Reading a protein interface one variant at a time: a binder for a DUF3299 domain-containing protein

The target is a DUF3299 domain-containing protein from Cytophagales; the sequence may be one domain of it.

Target sequence: MKKLTVFLFAGFLLLSSMKSVEPDMWALFSKTKFVEKLNDEFGMYFLYPKFPEELIEFEGKIVTVSGFYIPLEMNASNIAVLSKFPMAECFFCGGAGPESIVVGYLKNKPNRTIKTDEIVKVRGKLKLNEKDIDELNFILQDAEIIMD

Starting binder, a 76-residue minibinder and the first reference: NDVDDESSVYKLERLRQFLRAFKKVIKRLKEDGSDSVEKVLKLAERYFKRFLRKTGSADVKPEMVELFADFMESVQ

Structure prediction before any mutation:
Amino acid sequence: MKKLTVFLFAGFLLLSSMKSVEPDMWALFSKTKFVEKLNDEFGMYFLYPKFPEELIEFEGKIVTVSGFYIPLEMNASNIAVLSKFPMAECFFCGGAGPESIVVGYLKNKPNRTIKTDEIVKVRGKLKLNEKDIDELNFILQDAEIIMD
Amino acid sequence: NDVDDESSVYKLERLRQFLRAFKKVIKRLKEDGSDSVEKVLKLAERYFKRFLRKTGSADVKPEMVELFADFMESVQ
């Protein structure tokens, strides 16, 4: 009886100490493969993501991404674009792949101007876009910028 | 050989996703009645010109110019 009680208590403590690690979302995004497919509507080849199962398990869950702010808005929108890399090396300007960009749809506009390449954290509900040509592939919905 | 074709598809996809991001921002700003729309349009044009310079004149494809023209029409 006492040995069983001690064993269960020790097991509970080990489980409790494993809680605090947040996933590295850029590492998960980077496992995404992009496949060339003919888009029949446009008669052109597009790159379509094949999301890994490890990433799909996070769809619909609240995640946090830390990255470089890319200033596509001018202080007036609730849309934030984050890059894994600084703007000069990012998907748009450098050789980085499309897995290095995420868009956050913020619940509220930022309360200050965020500078180019400022490192910020965005927390929101992960959505993965495979087929909508009007959206980016990696999306954070109902998101917020986490300030100091 | 096929290496150049693959690079061209990547460059076009890079441009498409870039223009998608701008399109979303501009449409949201219009919905909000913001007077920042013209500033963001000028920013998109500046980035497109930079994209063309980095691509190099020999590697610029008509599809790249067409994509930007379609973007400008779609956000007017």

Structures and binding changes alike are computed, by a model that judges predicted interfaces; nothing here has been measured.

Problem: Three polar or charged side chains of the binder change together in R16H/Q17F/E63N. The first two sit on helix 1, the third on helix 3. Does the interface tolerate a ring at 16, a larger one at 17 and a shorter, neutral side chain at 63?

Solution: Predicted binding is strongly reduced, and the reference stays. In the reference, R16 lies against the target's F46, Q17 contacts F91 and L136 and hydrogen-bonds to N137, and E63 touches M44. The model does not place the variant reliably, so its new contacts are unknown. One likely factor is that phenylalanine cannot replace the side-chain hydrogen bond of Q17, but the three mutations are not separated.

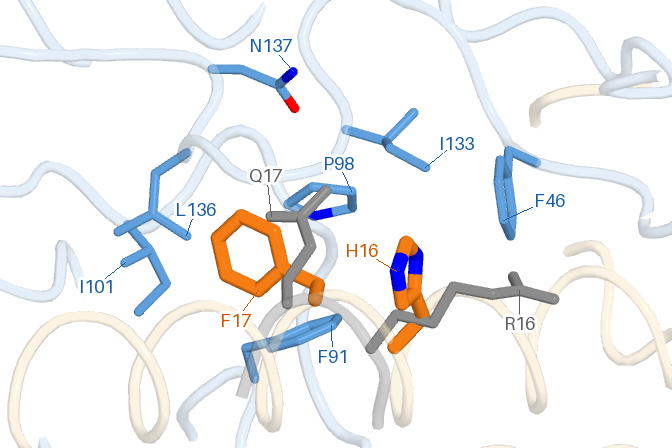
Close-up of Q17F and R16H with target residues F46, F91, L136 and N137 among those drawn; the old side chain is gray, the new one orange and the target blue. Throughout, dashed lines are the polar contacts of just the one model drawn; the text goes by what most predictions agree on, which may be fewer bonds.

Problem: R16G/K39L removes the side chain at 16 on helix 1 and swaps a charged residue for a greasy one at 39 on helix 2. What happens to binding?

Solution: It is strongly reduced in the prediction, so the reference is kept. R16 covers the target's F46, and K39 rests on M74. Glycine has no side chain to cover F46, which probably hurts, although K39L may contribute. No dependable placement exists for the variant.

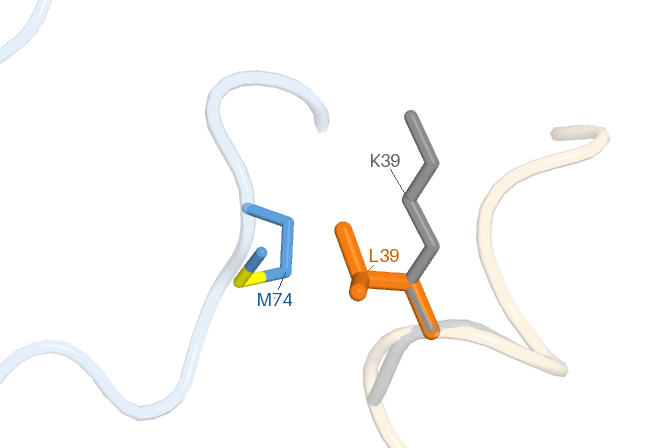
Close-up of K39L, with the variant laid onto the earlier design's pose and target residue M74 drawn.

Problem: L29I/S36M works at the edge of the interface. L29 is near the end of helix 1 and S36 near the start of helix 2. Does reshaping one side chain and enlarging the other matter?

Solution: Predicted binding is essentially unchanged, and the reference is not replaced. I29 keeps the contact that L29 makes with the target's A76. S36 only grazes A76, whereas M36 reaches both A76 and M74. The added contact brings no visible gain, perhaps because this edge contributes little.

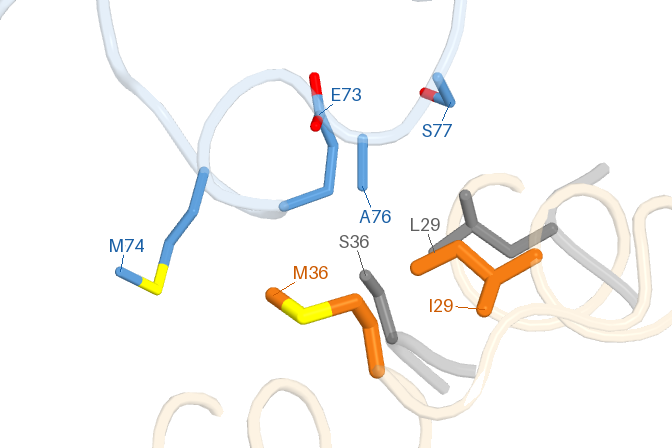
Close-up of L29I and S36M with target residues E73, M74, A76 and S77 drawn.

Problem: E13L/R50F replaces two charged residues with hydrophobic ones, at 13 on helix 1 and 50 on helix 2. Is more greasy surface an advantage here?

Solution: No: predicted binding is strongly reduced and the reference stands. E13 lies against the target's L47, and R50 against C93. Leucine might seem a natural neighbor for L47, yet the model finds no trustworthy arrangement for this variant. The contacts alone do not explain the size of the loss, nor which mutation causes it.

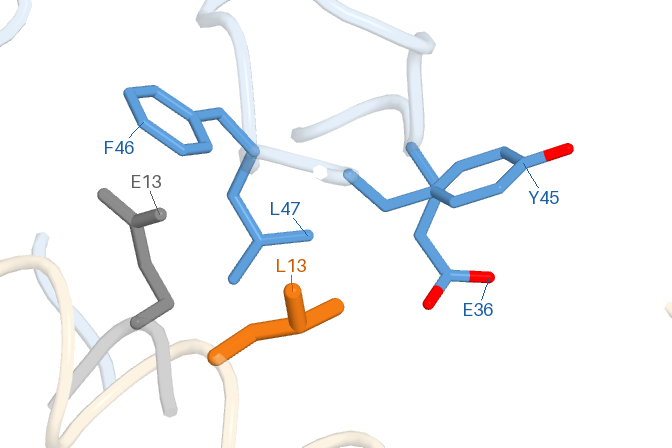
Close-up of E13L with target residues E36, Y45, F46 and L47 drawn.

Problem: A21G/K39E/V40L trims a small residue on helix 1, reverses a charge on helix 2 and enlarges its neighbor. Can the interface absorb all three?

Solution: Predicted binding is reduced, and nothing is carried forward. A21 lightly touches the target's L72, V81 and L136, K39 contacts M74, and V40 brushes L72. The variant's own contacts cannot be read with confidence. Glycine tends to loosen a helix, which may be part of the cost, but the effects are not isolated.

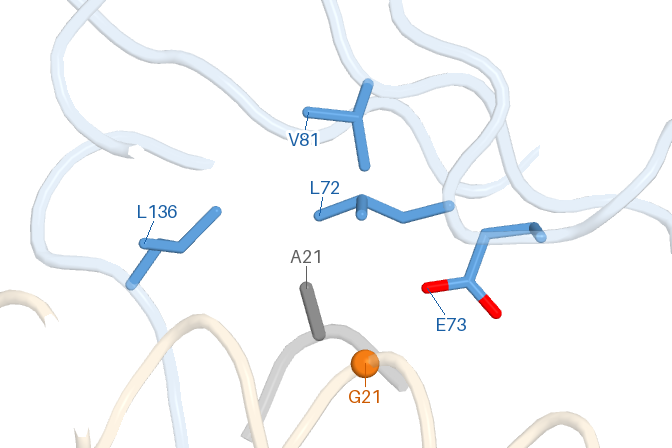
Close-up of A21G with target residues L72, E73, V81 and L136 drawn.

Problem: V25W/S34I/S36L enlarges three side chains: one on helix 1, one in the loop after it and one at the start of helix 2. Does extra bulk fill space or clash with it?

Solution: Predicted binding is strongly reduced, leaving the reference in place. V25 fits against the target's L72, E73 and I79, while S34 and S36 barely reach A76. Tryptophan is much larger than valine and may not fit in that spot. The variant's placement is too uncertain to show this directly.

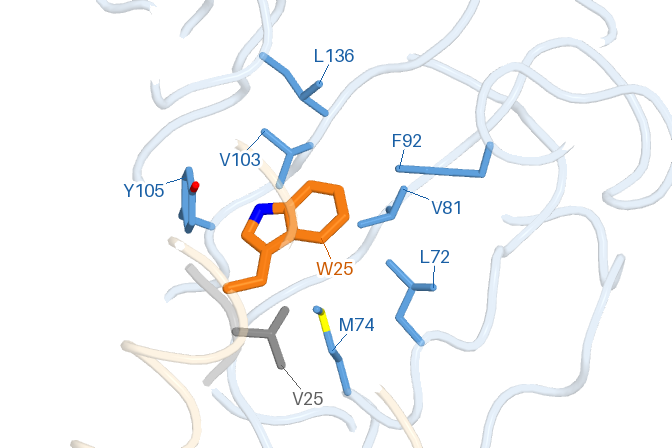
Close-up of V25W with target residues L72, M74, V81, F92, V103, Y105 and L136 drawn.

Problem: E13R/R20N alters charge twice along helix 1, turning an acid into a base and a base into a neutral, shorter residue. How does the target respond?

Solution: Predicted binding is reduced, and the reference remains. E13 contacts the target's L47. The side chain of R20 hydrogen-bonds to the backbone of I133 and lies along I133 and D134. Asparagine is shorter and uncharged, so it probably serves poorly beside D134. E13R could matter as well, and the new contacts are not reliably predicted.

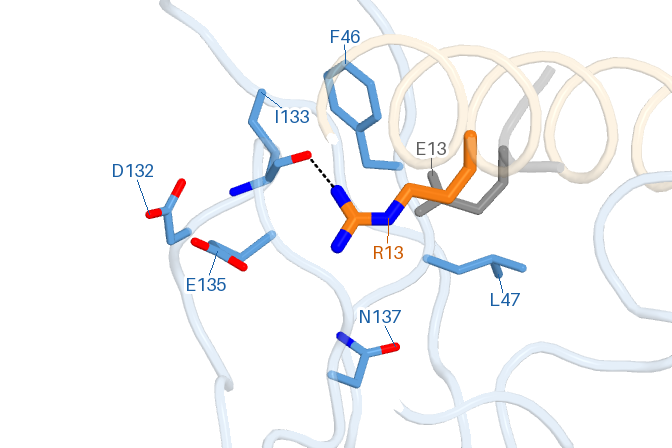
Close-up of E13R with target residues F46, L47, D132, I133, E135 and N137 drawn.

Problem: V9H/R16D makes a greasy position polar and a basic position acidic, both on helix 1. What becomes of binding?

Solution: It is strongly reduced in the prediction, and the reference holds. V9 sits against the target's E36 and L47, and R16 against F46. Histidine is more polar than valine, a likely poor match for L47, while aspartate is much shorter than arginine. The two effects cannot be told apart.

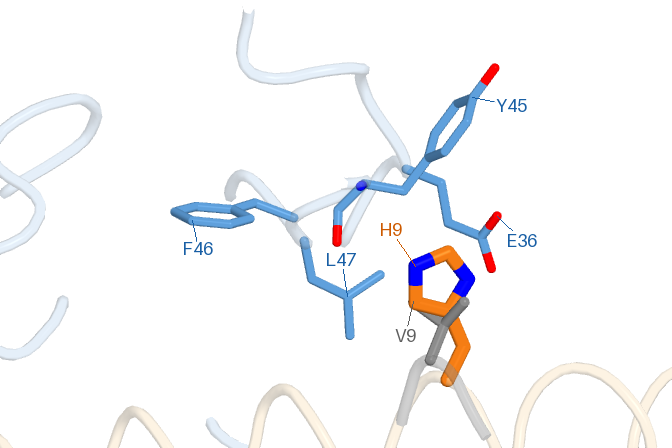
Close-up of V9H, with the variant laid onto the earlier design's pose and target residues E36, Y45, F46 and L47 drawn.

Problem: R20K/F51M makes two conservative swaps, one basic residue for another on helix 1 and one hydrophobic residue for another on helix 2. Do such small changes register?

Solution: Predicted binding is improved, and this variant becomes the new reference. K20 hydrogen-bonds to the backbone of the target's I133, as R20 does, and adds the backbone of E135. M51 contacts F92, where F51 has no steady partner. Some contacts of R14 and R50 disappear. Lysine keeps the positive charge beside an acidic stretch, which probably helps, but credit is shared with F51M.

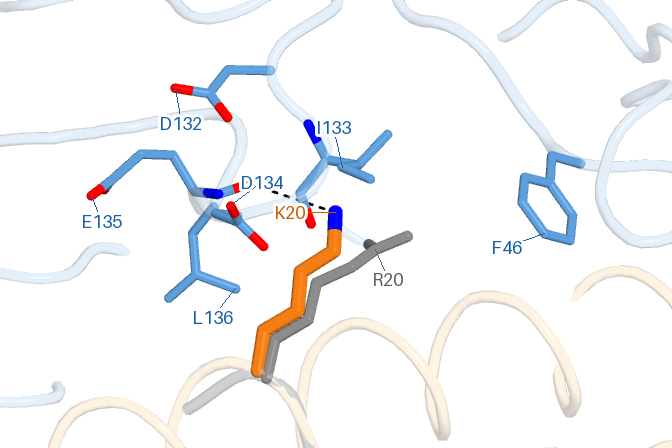
Close-up of R20K with target residues F46, D132, I133, D134, E135 and L136 drawn.

Problem: R16Y/K24F puts aromatic rings in place of two basic side chains on helix 1. Are rings a fair exchange for charge?

Solution: Predicted binding is strongly reduced, and the reference is retained. R16 lies on the target's F46, and K24 forms a salt bridge with E135. Phenylalanine carries no charge and cannot keep that salt bridge, a plausible source of the loss. R16Y may add to it, and the variant is not confidently placed.

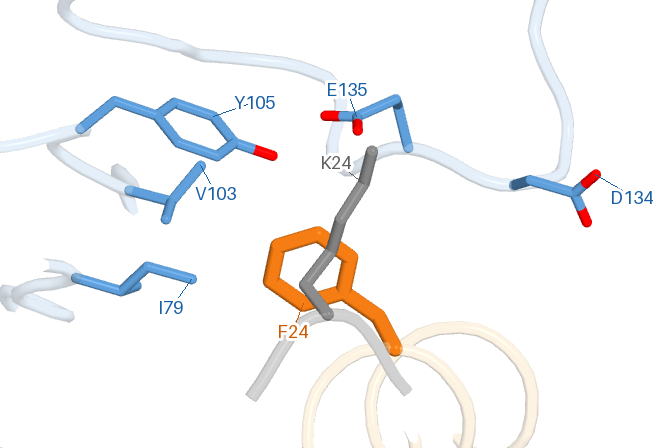
Close-up of K24F with target residues I79, V103, Y105, D134 and E135 drawn.

Problem: E13R/R16K/K20R keeps or adds positive charge at three places on helix 1, and returns position 20 to arginine. Is the type of basic residue important?

Solution: Predicted binding is strongly reduced; the reference is unchanged. E13 now hydrogen-bonds to the backbone of the target's L47, R16 covers F46, and K20 bonds to the backbones of I133 and E135. Lysine lacks arginine's broad, flat end, so it may cover F46 less well. With three mutations and no reliable pose, that remains a guess.

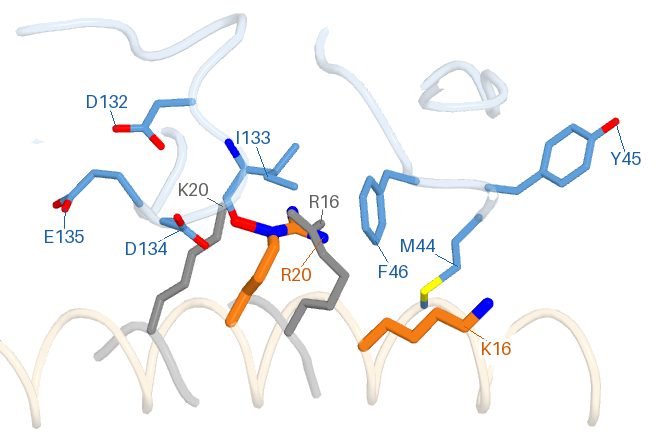
Close-up of K20R and R16K with target residues M44, Y45, F46, D132, I133, D134 and E135 drawn.

Problem: E13D/Y47F looks mild: an acid shortened on helix 1 and a hydroxyl removed on helix 2. Is it?

Solution: Not in the prediction, where binding is strongly reduced and the reference is kept. E13 contacts the target's L47 and hydrogen-bonds to its backbone, while Y47 rests on M87. Aspartate has the same charge but a shorter reach, which may cost the hydrogen bond. Y47F is an equally open suspect.

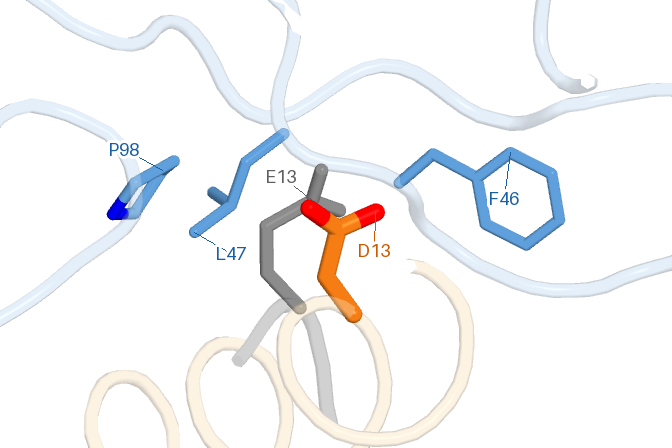
Close-up of E13D with target residues F46, L47 and P98 drawn.

Problem: D2R/Y10R places two arginines on helix 1, one for an acid and one for an aromatic ring. Does the added positive charge find a use?

Solution: Predicted binding is improved, and the variant becomes the reference. Y10 contacts the target's L47 and G97. R10 gives up L47 but stays on G97, hydrogen-bonds to the backbone of G95 and forms a salt bridge with E99. Position 2 has no steady contact before or after. The opposite charge of E99 probably favors R10, though D2R is not ruled out as a contributor.

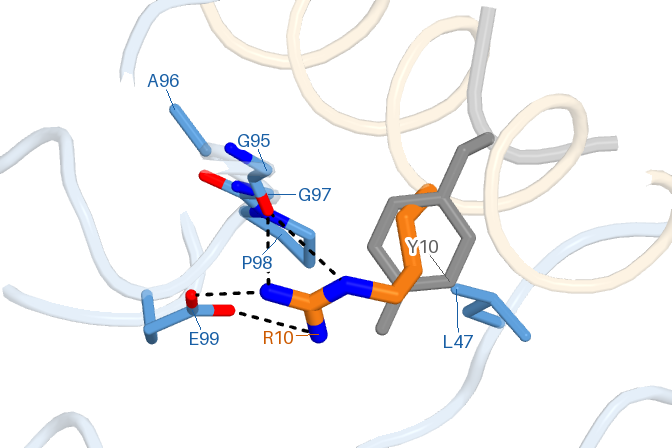
Close-up of Y10R with target residues L47, G95, A96, G97, P98 and E99 drawn.

Problem: K11A/Y47H shrinks a lysine on helix 1 and replaces a tyrosine on helix 2 with a smaller ring. Does the binder hold its position?

Solution: Predicted binding is strongly reduced, the binder shifts, and the reference stays. K11 loses its contact with the target's F92. Y47 touches I70, M87 and T116 and hydrogen-bonds to T116; H47 keeps only M87. R10 also loses its links to G95, G97 and E99. The smaller side chains probably anchor the binder less well, but neither is tested alone.

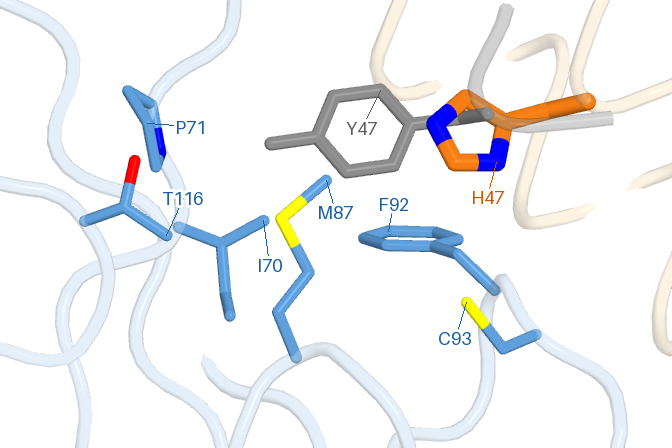
Close-up of Y47H with target residues I70, P71, M87, F92, C93 and T116 drawn.

Problem: R14I/Q17S/K39D exchanges a long basic residue for a hydrophobic one, shortens a polar one, both on helix 1, and reverses a charge on helix 2. Many hydrogen bonds are at stake. What follows?

Solution: Predicted binding is improved, and all three mutations enter the new reference. R14 hydrogen-bonds to the target's S83, S100 and the backbone of F91; I14 makes none of these, but rests on F92, A96 and G97. S17 keeps L136 and loses the bonds to N137. D39 barely meets M74. Isoleucine probably suits this largely nonpolar patch, though the gain belongs to the set.

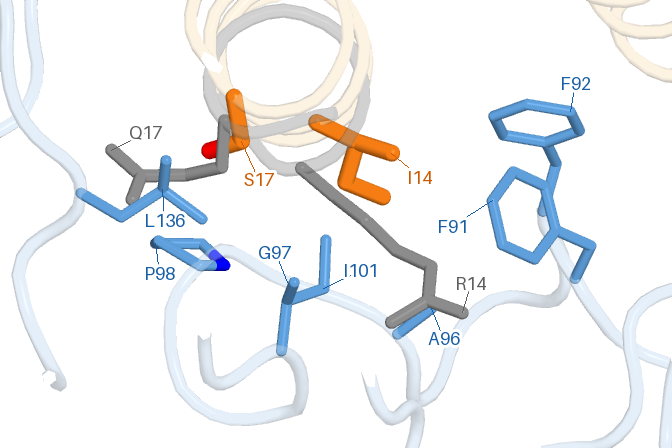
Close-up of R14I and Q17S with target residues F91, F92, A96, G97, P98, I101 and L136 drawn.

Problem: V25A/V40S trims two valines, one on helix 1 and one on helix 2, and makes the second polar. Is less bulk acceptable?

Solution: Predicted binding is reduced, and the reference remains. V25 contacts the target's L72, E73 and I79; A25 keeps only E73. V40 leaves E73, while S40 hydrogen-bonds to the backbone of L72 and touches M74. Even with these new contacts the variant falls short, perhaps because alanine leaves L72 and I79 less covered.

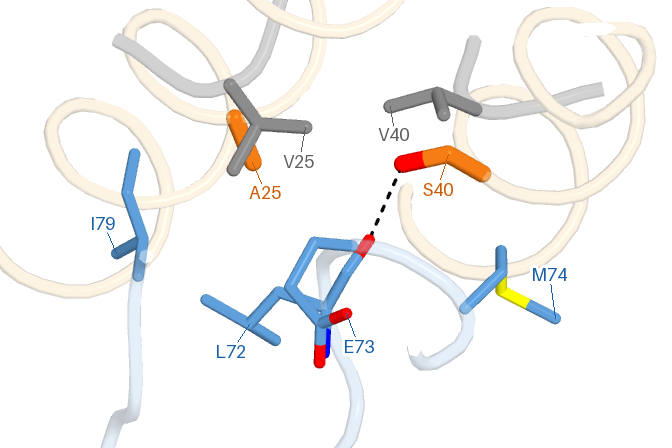
Close-up of V25A and V40S with target residues L72, E73, M74 and I79 drawn.

Problem: V9A/V40S/L43M trims helix 1 near its start and alters two hydrophobic positions on helix 2. Which way does binding move?

Solution: It is reduced in the prediction, and the reference is kept. A9 holds the target's L47 but loses E36. S40 only grazes L72, where V40 contacts E73. M43 stays on L72 as L43 does, and Y47 loses M87. Less hydrophobic surface at 9 and 40 is a reasonable explanation, not a proven one.

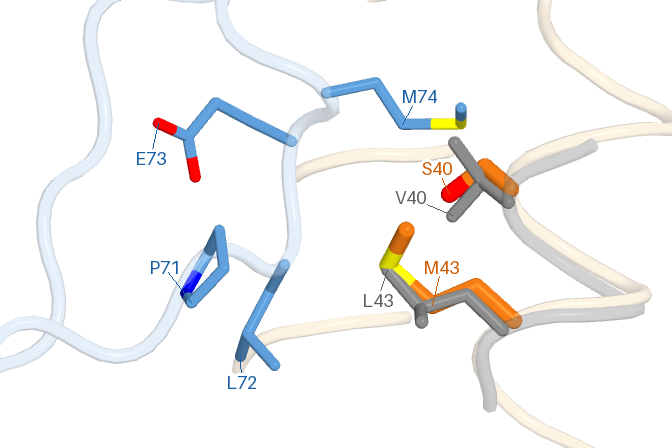
Close-up of L43M and V40S with target residues P71, L72, E73 and M74 drawn.

The best design overall is therefore the R14I/Q17S/K39D variant, which also carries R20K/F51M and D2R/Y10R. Its predicted binding is greatly improved over the starting design, and the model places its interface with confidence.

Final binder sequence: NRVDDESSVRKLEILRSFLKAFKKVIKRLKEDGSDSVEDVLKLAERYFKRMLRKTGSADVKPEMVELFADFMESVQ

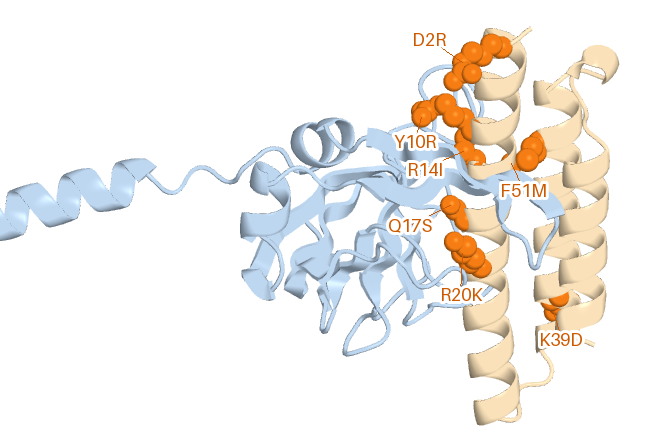
The whole final complex, with the target pale blue, the binder pale orange and the side chains that differ from the start shown as orange spheres.

What does this target want from a binder? The predictions favor a helix 1 that alternates charge and grease. Basic side chains suit positions 10, 20 and 24, facing the target's E99, the I133 to E135 stretch and E135. At 20, lysine appears in an improved variant, while asparagine and a return to arginine appear in reduced ones. Position 13 favors glutamate beside L47: leucine, arginine and aspartate all occur in reduced variants. Position 16 favors arginine over F46, since histidine, glycine, aspartate, tyrosine and lysine all accompany strong losses.

Between these, medium-sized hydrophobic residues fit best: valine at 9 and 25, and isoleucine at 14 against F92, A96 and G97. On helix 2, valine at 40, tyrosine at 47 and methionine at 51 are the favored choices. At 17, a small serine is preferred to a bulky phenylalanine.

What to avoid is oversized residues at 25, shortened or polar ones at 9, and loss of charge at 24. Position 39 gives no clear rule, and 29 and 36 seem to matter little. Every variant combines mutations, so each lesson is a lead to test singly, not a settled fact.